User: A histidine on a helix of my target, an anti-sigma factor antagonist from Streptosporangiaceae, meets both chains of an antibody Fv. What surrounds it?

Target: MRVIHRGHCSVLEVGGHLDFITAPTLTDHIDTLWEPSAGPRLVLELSQLTFYDSTALGVLAHTLQRVQATPTSRLLLAGVPDGLRHLLERTGLLAHFGLRDSTEQAVADLLSA

Starting Fv: VH: QVQLVQSGAEVKKPGSSVKVSCKASGGSMLDYTYHWVRQAPGQGLEWMGEINLEVGFIDYNQRFKGRVTITADESTSTAYMELSSLRSEDTAVYYCARRNTKVTDSAIDIWGQGTLVTVSS VL: DIVMTQTPLSLSVTPGQPASISCRSSQSLLSKKGKYALHWYLQKPGQSPQLLIYEASNRFSGVPDRFSGSGSGTDFTLKISRVEAEDVGVYYCMQELSAPITFGQGTKLEIK

Predicted starting complex, target first:
Amino acid sequence: MRVIHRGHCSVLEVGGHLDFITAPTLTDHIDTLWEPSAGPRLVLELSQLTFYDSTALGVLAHTLQRVQATPTSRLLLAGVPDGLRHLLERTGLLAHFGLRDSTEQAVADLLSA
Amino acid sequence: QVQLVQSGAEVKKPGSSVKVSCKASGGSMLDYTYHWVRQAPGQGLEWMGEINLEVGFIDYNQRFKGRVTITADESTSTAYMELSSLRSEDTAVYYCARRNTKVTDSAIDIWGQGTLVTVSS
Amino acid sequence: DIVMTQTPLSLSVTPGQPASISCRSSQSLLSKKGKYALHWYLQKPGQSPQLLIYEASNRFSGVPDRFSGSGSGTDFTLKISRVEAEDVGVYYCMQELSAPITFGQGTKLEIK
């Protein structure tokens, strides 16, 4: 996992497995991005994920709810693998996320807002 | 066969709150998203929010955020919607509805019978 | 928010004649997997809504084959090949692509 700052945006690249064992590490990285009264403009770059399960859905849902509750914060998902997108759609979560094909598109959209 | 049975009609005063229940027969609540939709007299349908118990996710239409609370109790197979600070324009029929998350290519397909909430002085 | 616009808002049809209802969205309803997040519902007088068509063109279980859905992008159509008395009610299109979930204004169908 790697954090990249692109202007006022934070890009968190997540690769490999997102499951019960690795989810705490992702949650810890995300937690470092919050200030007491404001949250980040966040892109989760997911194109390098090779394994994901229901724990991954829980982390994404929790992050979204926290962003929705935090003033000025935003969340976009970039490069979502087809299998993960299908899981998000079937569970009804997909409609609540902003998706982009690439990190570049996601960052551009967050900076123009 | 599968049904969503809602609590009965209510008459409320402005400024009060109402809590509508929606009991599901059959199946686990973890297999569905539950939605709340209202319909003012003679008007169209308005989505209020949803809950996914399996994932622990709740979302609200921004028009109602701060006034609406959606909860569920898996042990009783019951979803709830509470609307606070009631106004006369909140007079409507309130529906619960659900969508199966364990099948491909689904949509909201099961609706409760509706609960009339009348807000008057 | 995605705005859903139905036309016509009211429709009076002689039994046995066809009917057509249009729904337009303010943005494309195409999901990444190539399906449209557009559904059609009928609310009969005094009843809850019932699902007719999901994902633009799929008939829900138990729905008569005189109902069909079509369309793409932002423009969708519900067709009834031969209207029957039991088809009276209000028809709604609904999008599930992006929250908040939104509905068209409804089209009231009556028998002439």

Reply: That is His96, enclosed by H:Trp47, H:Glu50, H:Phe57, H:Asp59 and L:Ala99. Nearby, CDR-H2 covers a hydrophobic patch around Leu93, while CDR-H3 and CDR-L1 face the charged Arg85, Glu89 and Arg90. H: and L: mark the heavy and light chains, each numbered sequentially, and unprefixed residues are the target's. Every structure, gain and loss described here is a computational estimate, not a measurement.

User: Assess whether H:F57L with L:S31D damages binding.

Reply: It does; predicted binding suffers. In the parent sequence, the best design so far, H:Phe57 of CDR-H2 lies against Ala61, Leu64, Gln65, Leu93 and His96, while L:Ser31 of CDR-L1 grazes Arg85 and Glu89. The variant has no reliable placement. Leucine may cover the patch less fully, and aspartate may repel Glu89.

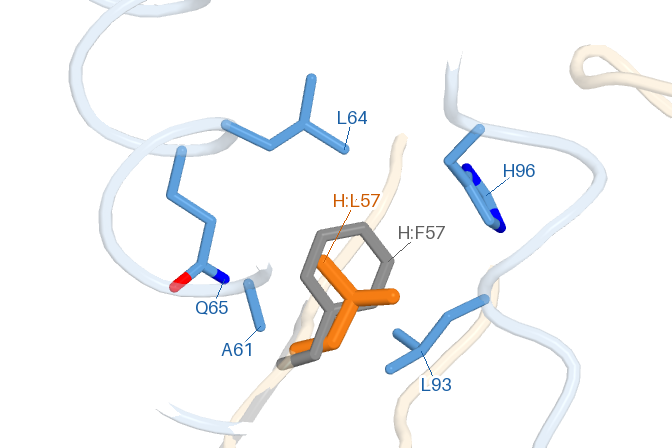
H:F57L, overlaid on the parent's pose, with the old side chain gray, the new one orange, and target Ala61, Leu64, Gln65, Leu93 and His96 blue. These views use one predicted model apiece and draw its polar contacts as dashes; the description keeps to bonds found in a majority of the models.

User: With H:E50L and L:L97Y, does the binder become less sticky?

Reply: No, it is predicted to become stickier, and this becomes the parent sequence. In CDR-H2, H:Leu50 gives up glutamate's hydrogen bond to His96 but still rests against it, perhaps avoiding the cost of burying a charge. L:Tyr97 in CDR-L3 only brushes Ala95, as leucine does. H:Thr33 replaces H:Asn52 in bonding to the Thr91 backbone, and H:Arg99 trades its bond to Arg90 for contact with Gly92. Neither substitution can be credited alone.

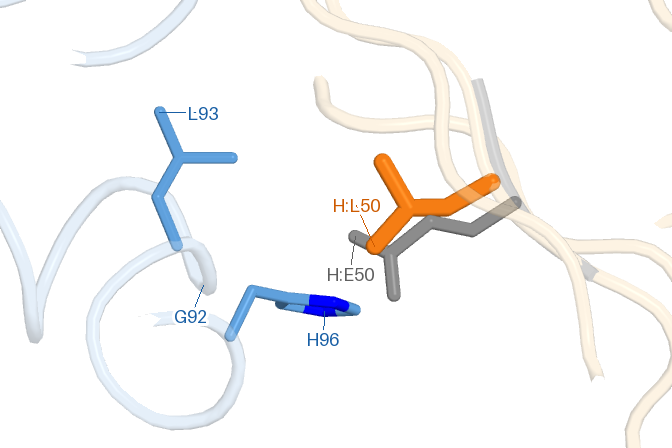
H:E50L beside target Gly92, Leu93 and His96.

User: Characterise the effect of H:T104L with L:A99H.

Reply: Strongly unfavourable: predicted binding falls sharply. L:Ala99 in CDR-L3 touches His96 and makes a backbone-to-backbone hydrogen bond with Ala95, whereas H:Thr104 in CDR-H3 hardly reaches His86. The variant's position is uncertain, but such a close backbone approach may leave no room for histidine.

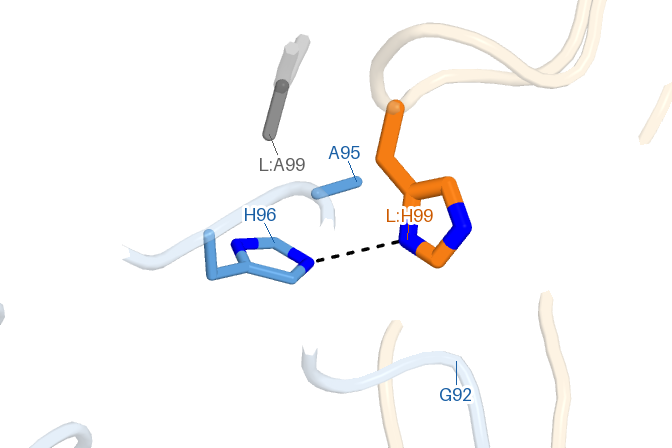
L:A99H beside target Gly92, Ala95 and His96.

User: Assess whether H:F57Y with L:Y97W damages binding.

Reply: It does; modelled binding suffers greatly, and no dependable arrangement emerges. Tyrosine adds a hydroxyl to the ring that meets Leu64 and Leu93, possibly burying a polar group without a partner. Tryptophan adds bulk where L:Tyr97 only skims Ala95, and could also contribute.

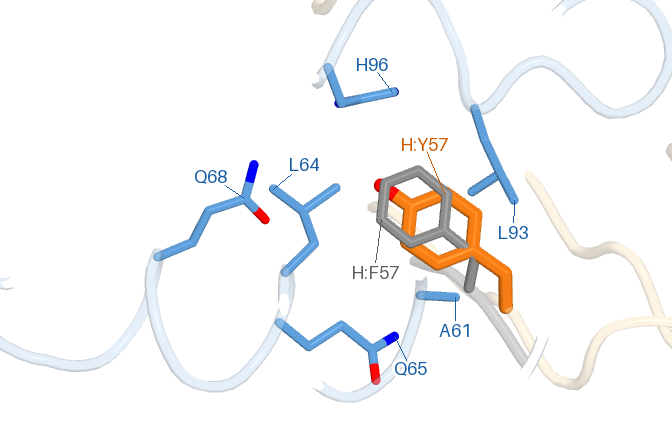
H:F57Y among target Ala61, Leu64, Gln65, Gln68, Leu93 and His96.

User: With H:L50M and H:F57W, does the binder become less sticky?

Reply: Yes, it is predicted to be far less sticky. Both original side chains press against His96, and the replacements cannot be placed with confidence. A larger indole and a longer, more flexible methionine may disturb the fit around that histidine.

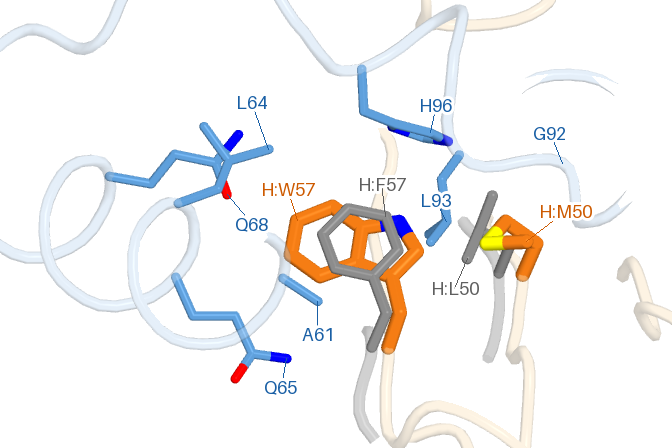
H:F57W and H:L50M with target residues including Leu64, Gln65, Leu93 and His96.

User: Characterise the effect of H:T33S with H:N52D.

Reply: Very unfavourable: computed binding drops steeply, leaving the variant's contacts unresolved. In the parent sequence, H:Thr33 of CDR-H1 bonds to the Thr91 backbone, and H:Asn52 of CDR-H2 lightly touches Thr91 and Leu93. Serine keeps the hydroxyl but loses a methyl that may orient it, while aspartate's charge may sit poorly beside backbone carbonyls and a leucine.

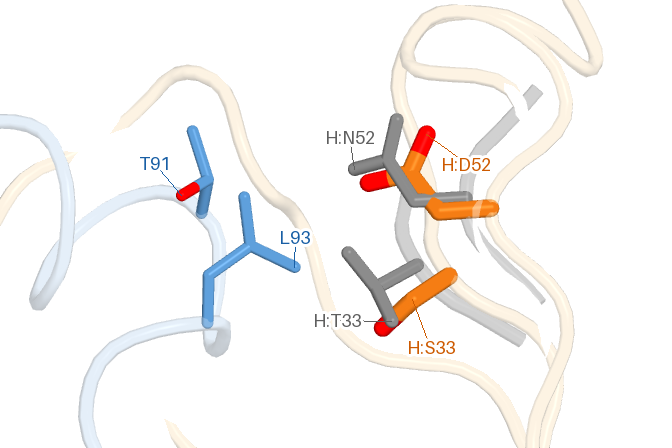
H:N52D and H:T33S beside target Thr91 and Leu93.

User: Assess whether H:T104D with L:K33D damages binding.

Reply: It doesn't; predicted binding improves greatly, and both substitutions enter the parent sequence. Where threonine scarcely meets His86, H:Asp104 hydrogen-bonds to it and forms a salt bridge with Arg90, which H:Ser106 now also engages. In CDR-L1, L:Asp33 replaces a lysine lacking steady contact and pairs with Arg85, although it and L:Glu55 lie near the like-charged Glu89. Matching the arginines with acids plausibly explains the gain, but each one's share is unknown.

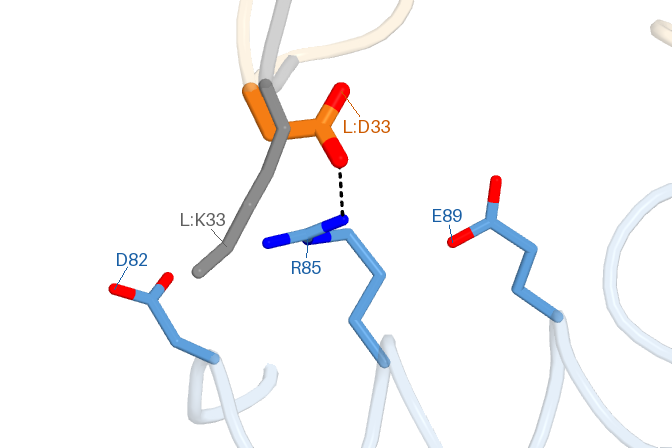
L:K33D beside target Asp82, Arg85 and Glu89.

User: With L:D33K and L:S98N, does the binder become less sticky?

Reply: Yes, much less sticky in the prediction. L:Lys33 exchanges the Arg85 salt bridge for one with Glu89, L:Lys32 sits near the like-charged Arg85, and H:Ser106 lets go of Arg90. L:Asn98 in CDR-L3, like serine, only grazes Ala95. The lost arginine contacts may matter, but the drop cannot be assigned to lysine alone.

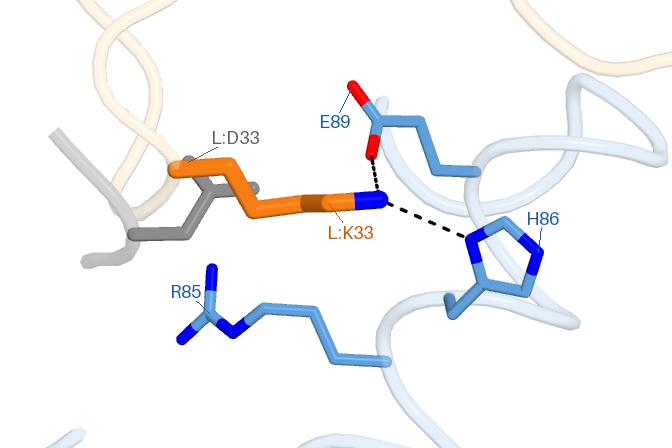
L:D33K beside target Arg85, His86 and Glu89.

User: Characterise the effect of H:G56S with H:I58Q.

Reply: Unfavourable: binding is expected to suffer. Both CDR-H2 positions gain hydrogen bonds to Gln65: H:Ser56 through its backbone, where glycine makes only faint contact, and H:Gln58 through its side chain, alongside the existing backbone bond. Meanwhile H:Val55 shifts from Leu93 to Gly58. These contacts do not clearly explain the loss, though exposed hydrogen bonds often add little because water competes for them.

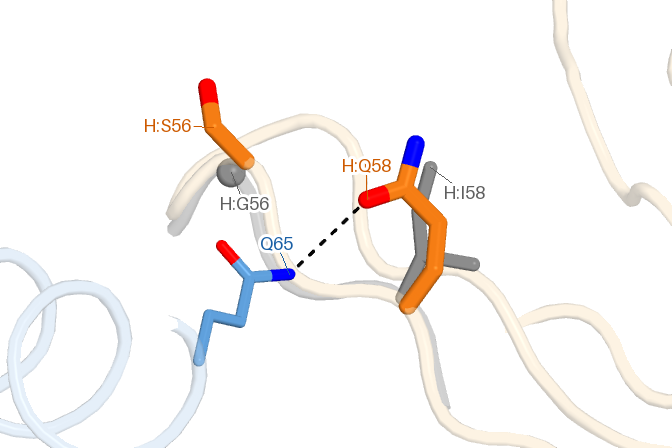
H:I58Q and H:G56S beside target Gln65.

User: Assess whether H:V55L with L:D33K damages binding.

Reply: It doesn't; modelled binding improves, giving a new parent sequence. H:Leu55 in CDR-H2 keeps valine's contact with target Leu57 and meets Thr91 instead of Leu93. L:Lys33 loses aspartate's Arg85 bridge and finds no stable partner, but L:Ser31 now bonds to Arg85 and Glu89, and H:Asp104 settles against His86. The longer leucine may fill its space better, although its effect is not isolated. L:Asp33 is evidently dispensable in this setting.

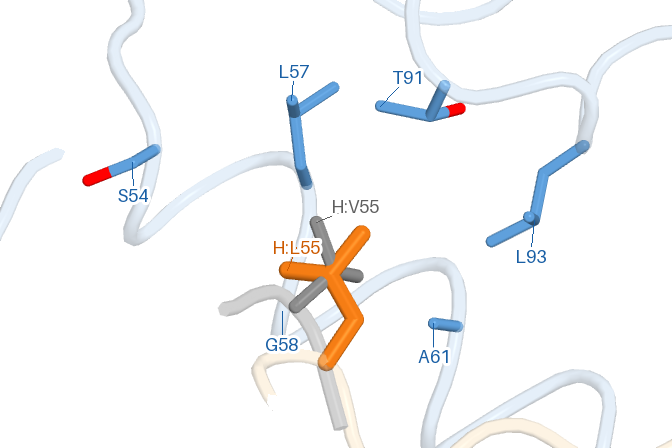
H:V55L among target Ser54, Leu57, Gly58, Ala61, Thr91 and Leu93.

User: With H:T33A and H:S106D, does the binder become less sticky?

Reply: Yes, it is computed to be far less sticky. Alanine lacks the hydroxyl that bonds to the Thr91 backbone, and H:Asp106 in CDR-H3 loses serine's packing and hydrogen bond at Arg90. The salt bridge from L:Lys35 to Glu89 also disappears. H:Asn52 picks up the Thr91 bond, but this and other new contacts apparently fail to compensate.

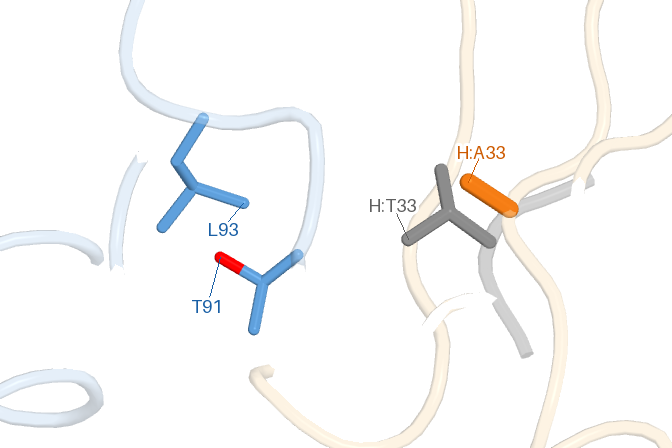
H:T33A beside target Thr91 and Leu93.

User: Characterise the effect of H:T101D with H:S106Q.

Reply: Highly unfavourable: predicted binding suffers badly. H:Thr101 in CDR-H3 bonds to Arg90 through its own backbone and lies against Arg90 and Thr91; aspartate retains only the Thr91 contact. H:Gln106 disengages from the target, and the L:Lys35 bridge is again lost. Holding Arg90 seems to depend on side-chain shape as well as nearby negative charge.

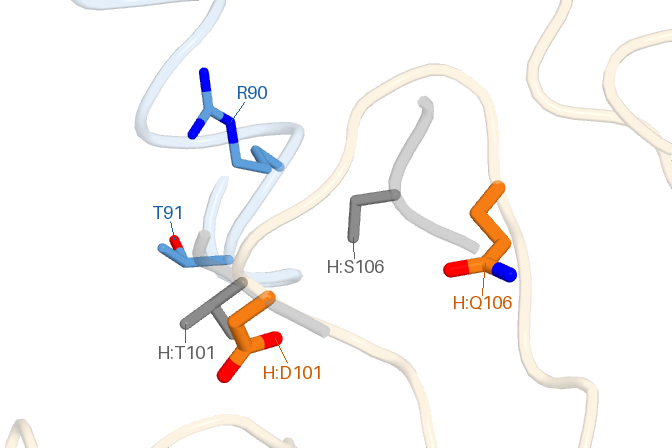
H:T101D and H:S106Q beside target Arg90 and Thr91.

User: Assess whether H:N52D with H:V103T damages binding.

Reply: It does; computed binding suffers severely, with no trustworthy placement. H:Asn52 only skims Thr91 and Leu93, and H:Val103 in CDR-H3 just reaches Arg90, so direct contacts explain little. Both variants carrying H:N52D fare badly, which suggests, without proving, that a charge is unwelcome there.

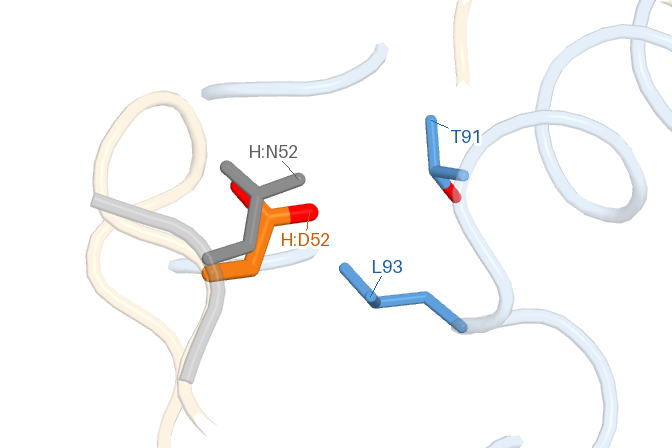
H:N52D, overlaid on the parent's pose, beside target Thr91 and Leu93.

User: With H:F57L and H:R99W, does the binder become less sticky?

Reply: Yes, it is expected to be much less sticky, and how it would sit is unclear. In the parent sequence, H:Arg99 of CDR-H3 bonds to the Arg90 backbone and rests on Gly92. Rigid tryptophan probably cannot copy that reach, while leucine again removes the ring spanning the hydrophobic patch.

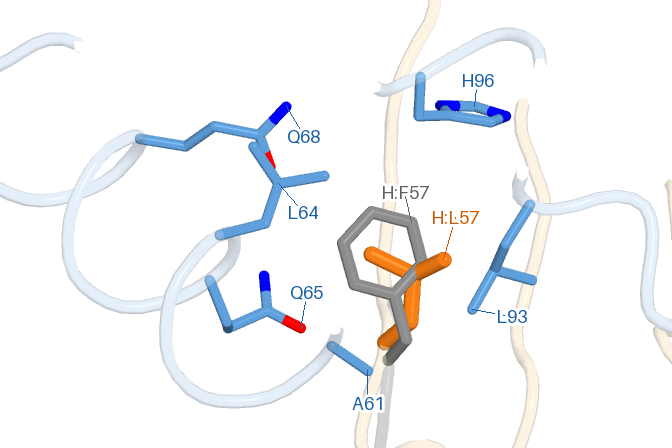
H:F57L, overlaid on the parent's pose, among target Ala61, Leu64, Gln65, Gln68, Leu93 and His96.

User: Which design is best overall?

Reply: The one carrying H:E50L, H:V55L, H:T104D and L:L97Y, with L:Lys33 as at the start. Its interface is confidently modelled, and its predicted binding is far better than the starting Fv's.

Its sequence: VH: QVQLVQSGAEVKKPGSSVKVSCKASGGSMLDYTYHWVRQAPGQGLEWMGLINLELGFIDYNQRFKGRVTITADESTSTAYMELSSLRSEDTAVYYCARRNTKVDDSAIDIWGQGTLVTVSS VL: DIVMTQTPLSLSVTPGQPASISCRSSQSLLSKKGKYALHWYLQKPGQSPQLLIYEASNRFSGVPDRFSGSGSGTDFTLKISRVEAEDVGVYYCMQEYSAPITFGQGTKLEIK

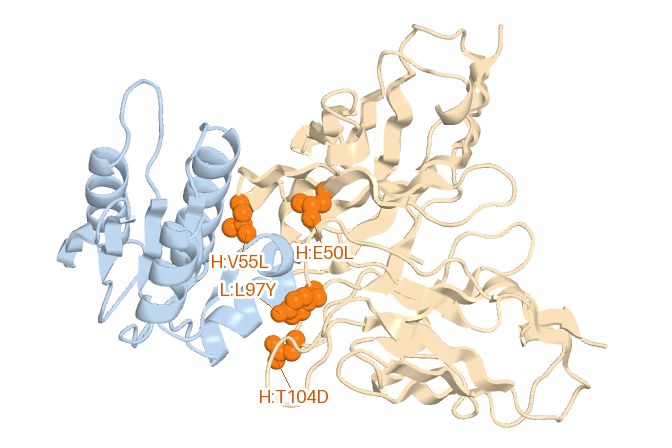
The whole final complex, with the target pale blue, the binder pale orange and side chains that differ from the start as orange spheres.

User: What does this target want from a binder?

Reply: The predictions favour a close, largely nonpolar fit around His96 and the neighbouring leucines, supplied by H:Trp47, H:Leu50, H:Leu55, H:Phe57 and the small L:Ala99, with H:Asp59 hydrogen-bonding to the histidine. Around His86, Arg90 and Thr91, they favour precisely placed polar groups: the carboxylate of H:Asp104, the compact H:Thr33, H:Thr101 and H:Ser106, and the long H:Arg99. L:Ser31, L:Lys32 and L:Lys35 cover Arg85 and Glu89.

Since the substitutions come in pairs, individual cautions are inferences. The predictions argue against replacing H:Phe57 with leucine or another aromatic, enlarging L:Ala99 or H:Ser106, putting acids in place of H:Asn52 or H:Thr101, and counting on extra hydrogen bonds to Gln65.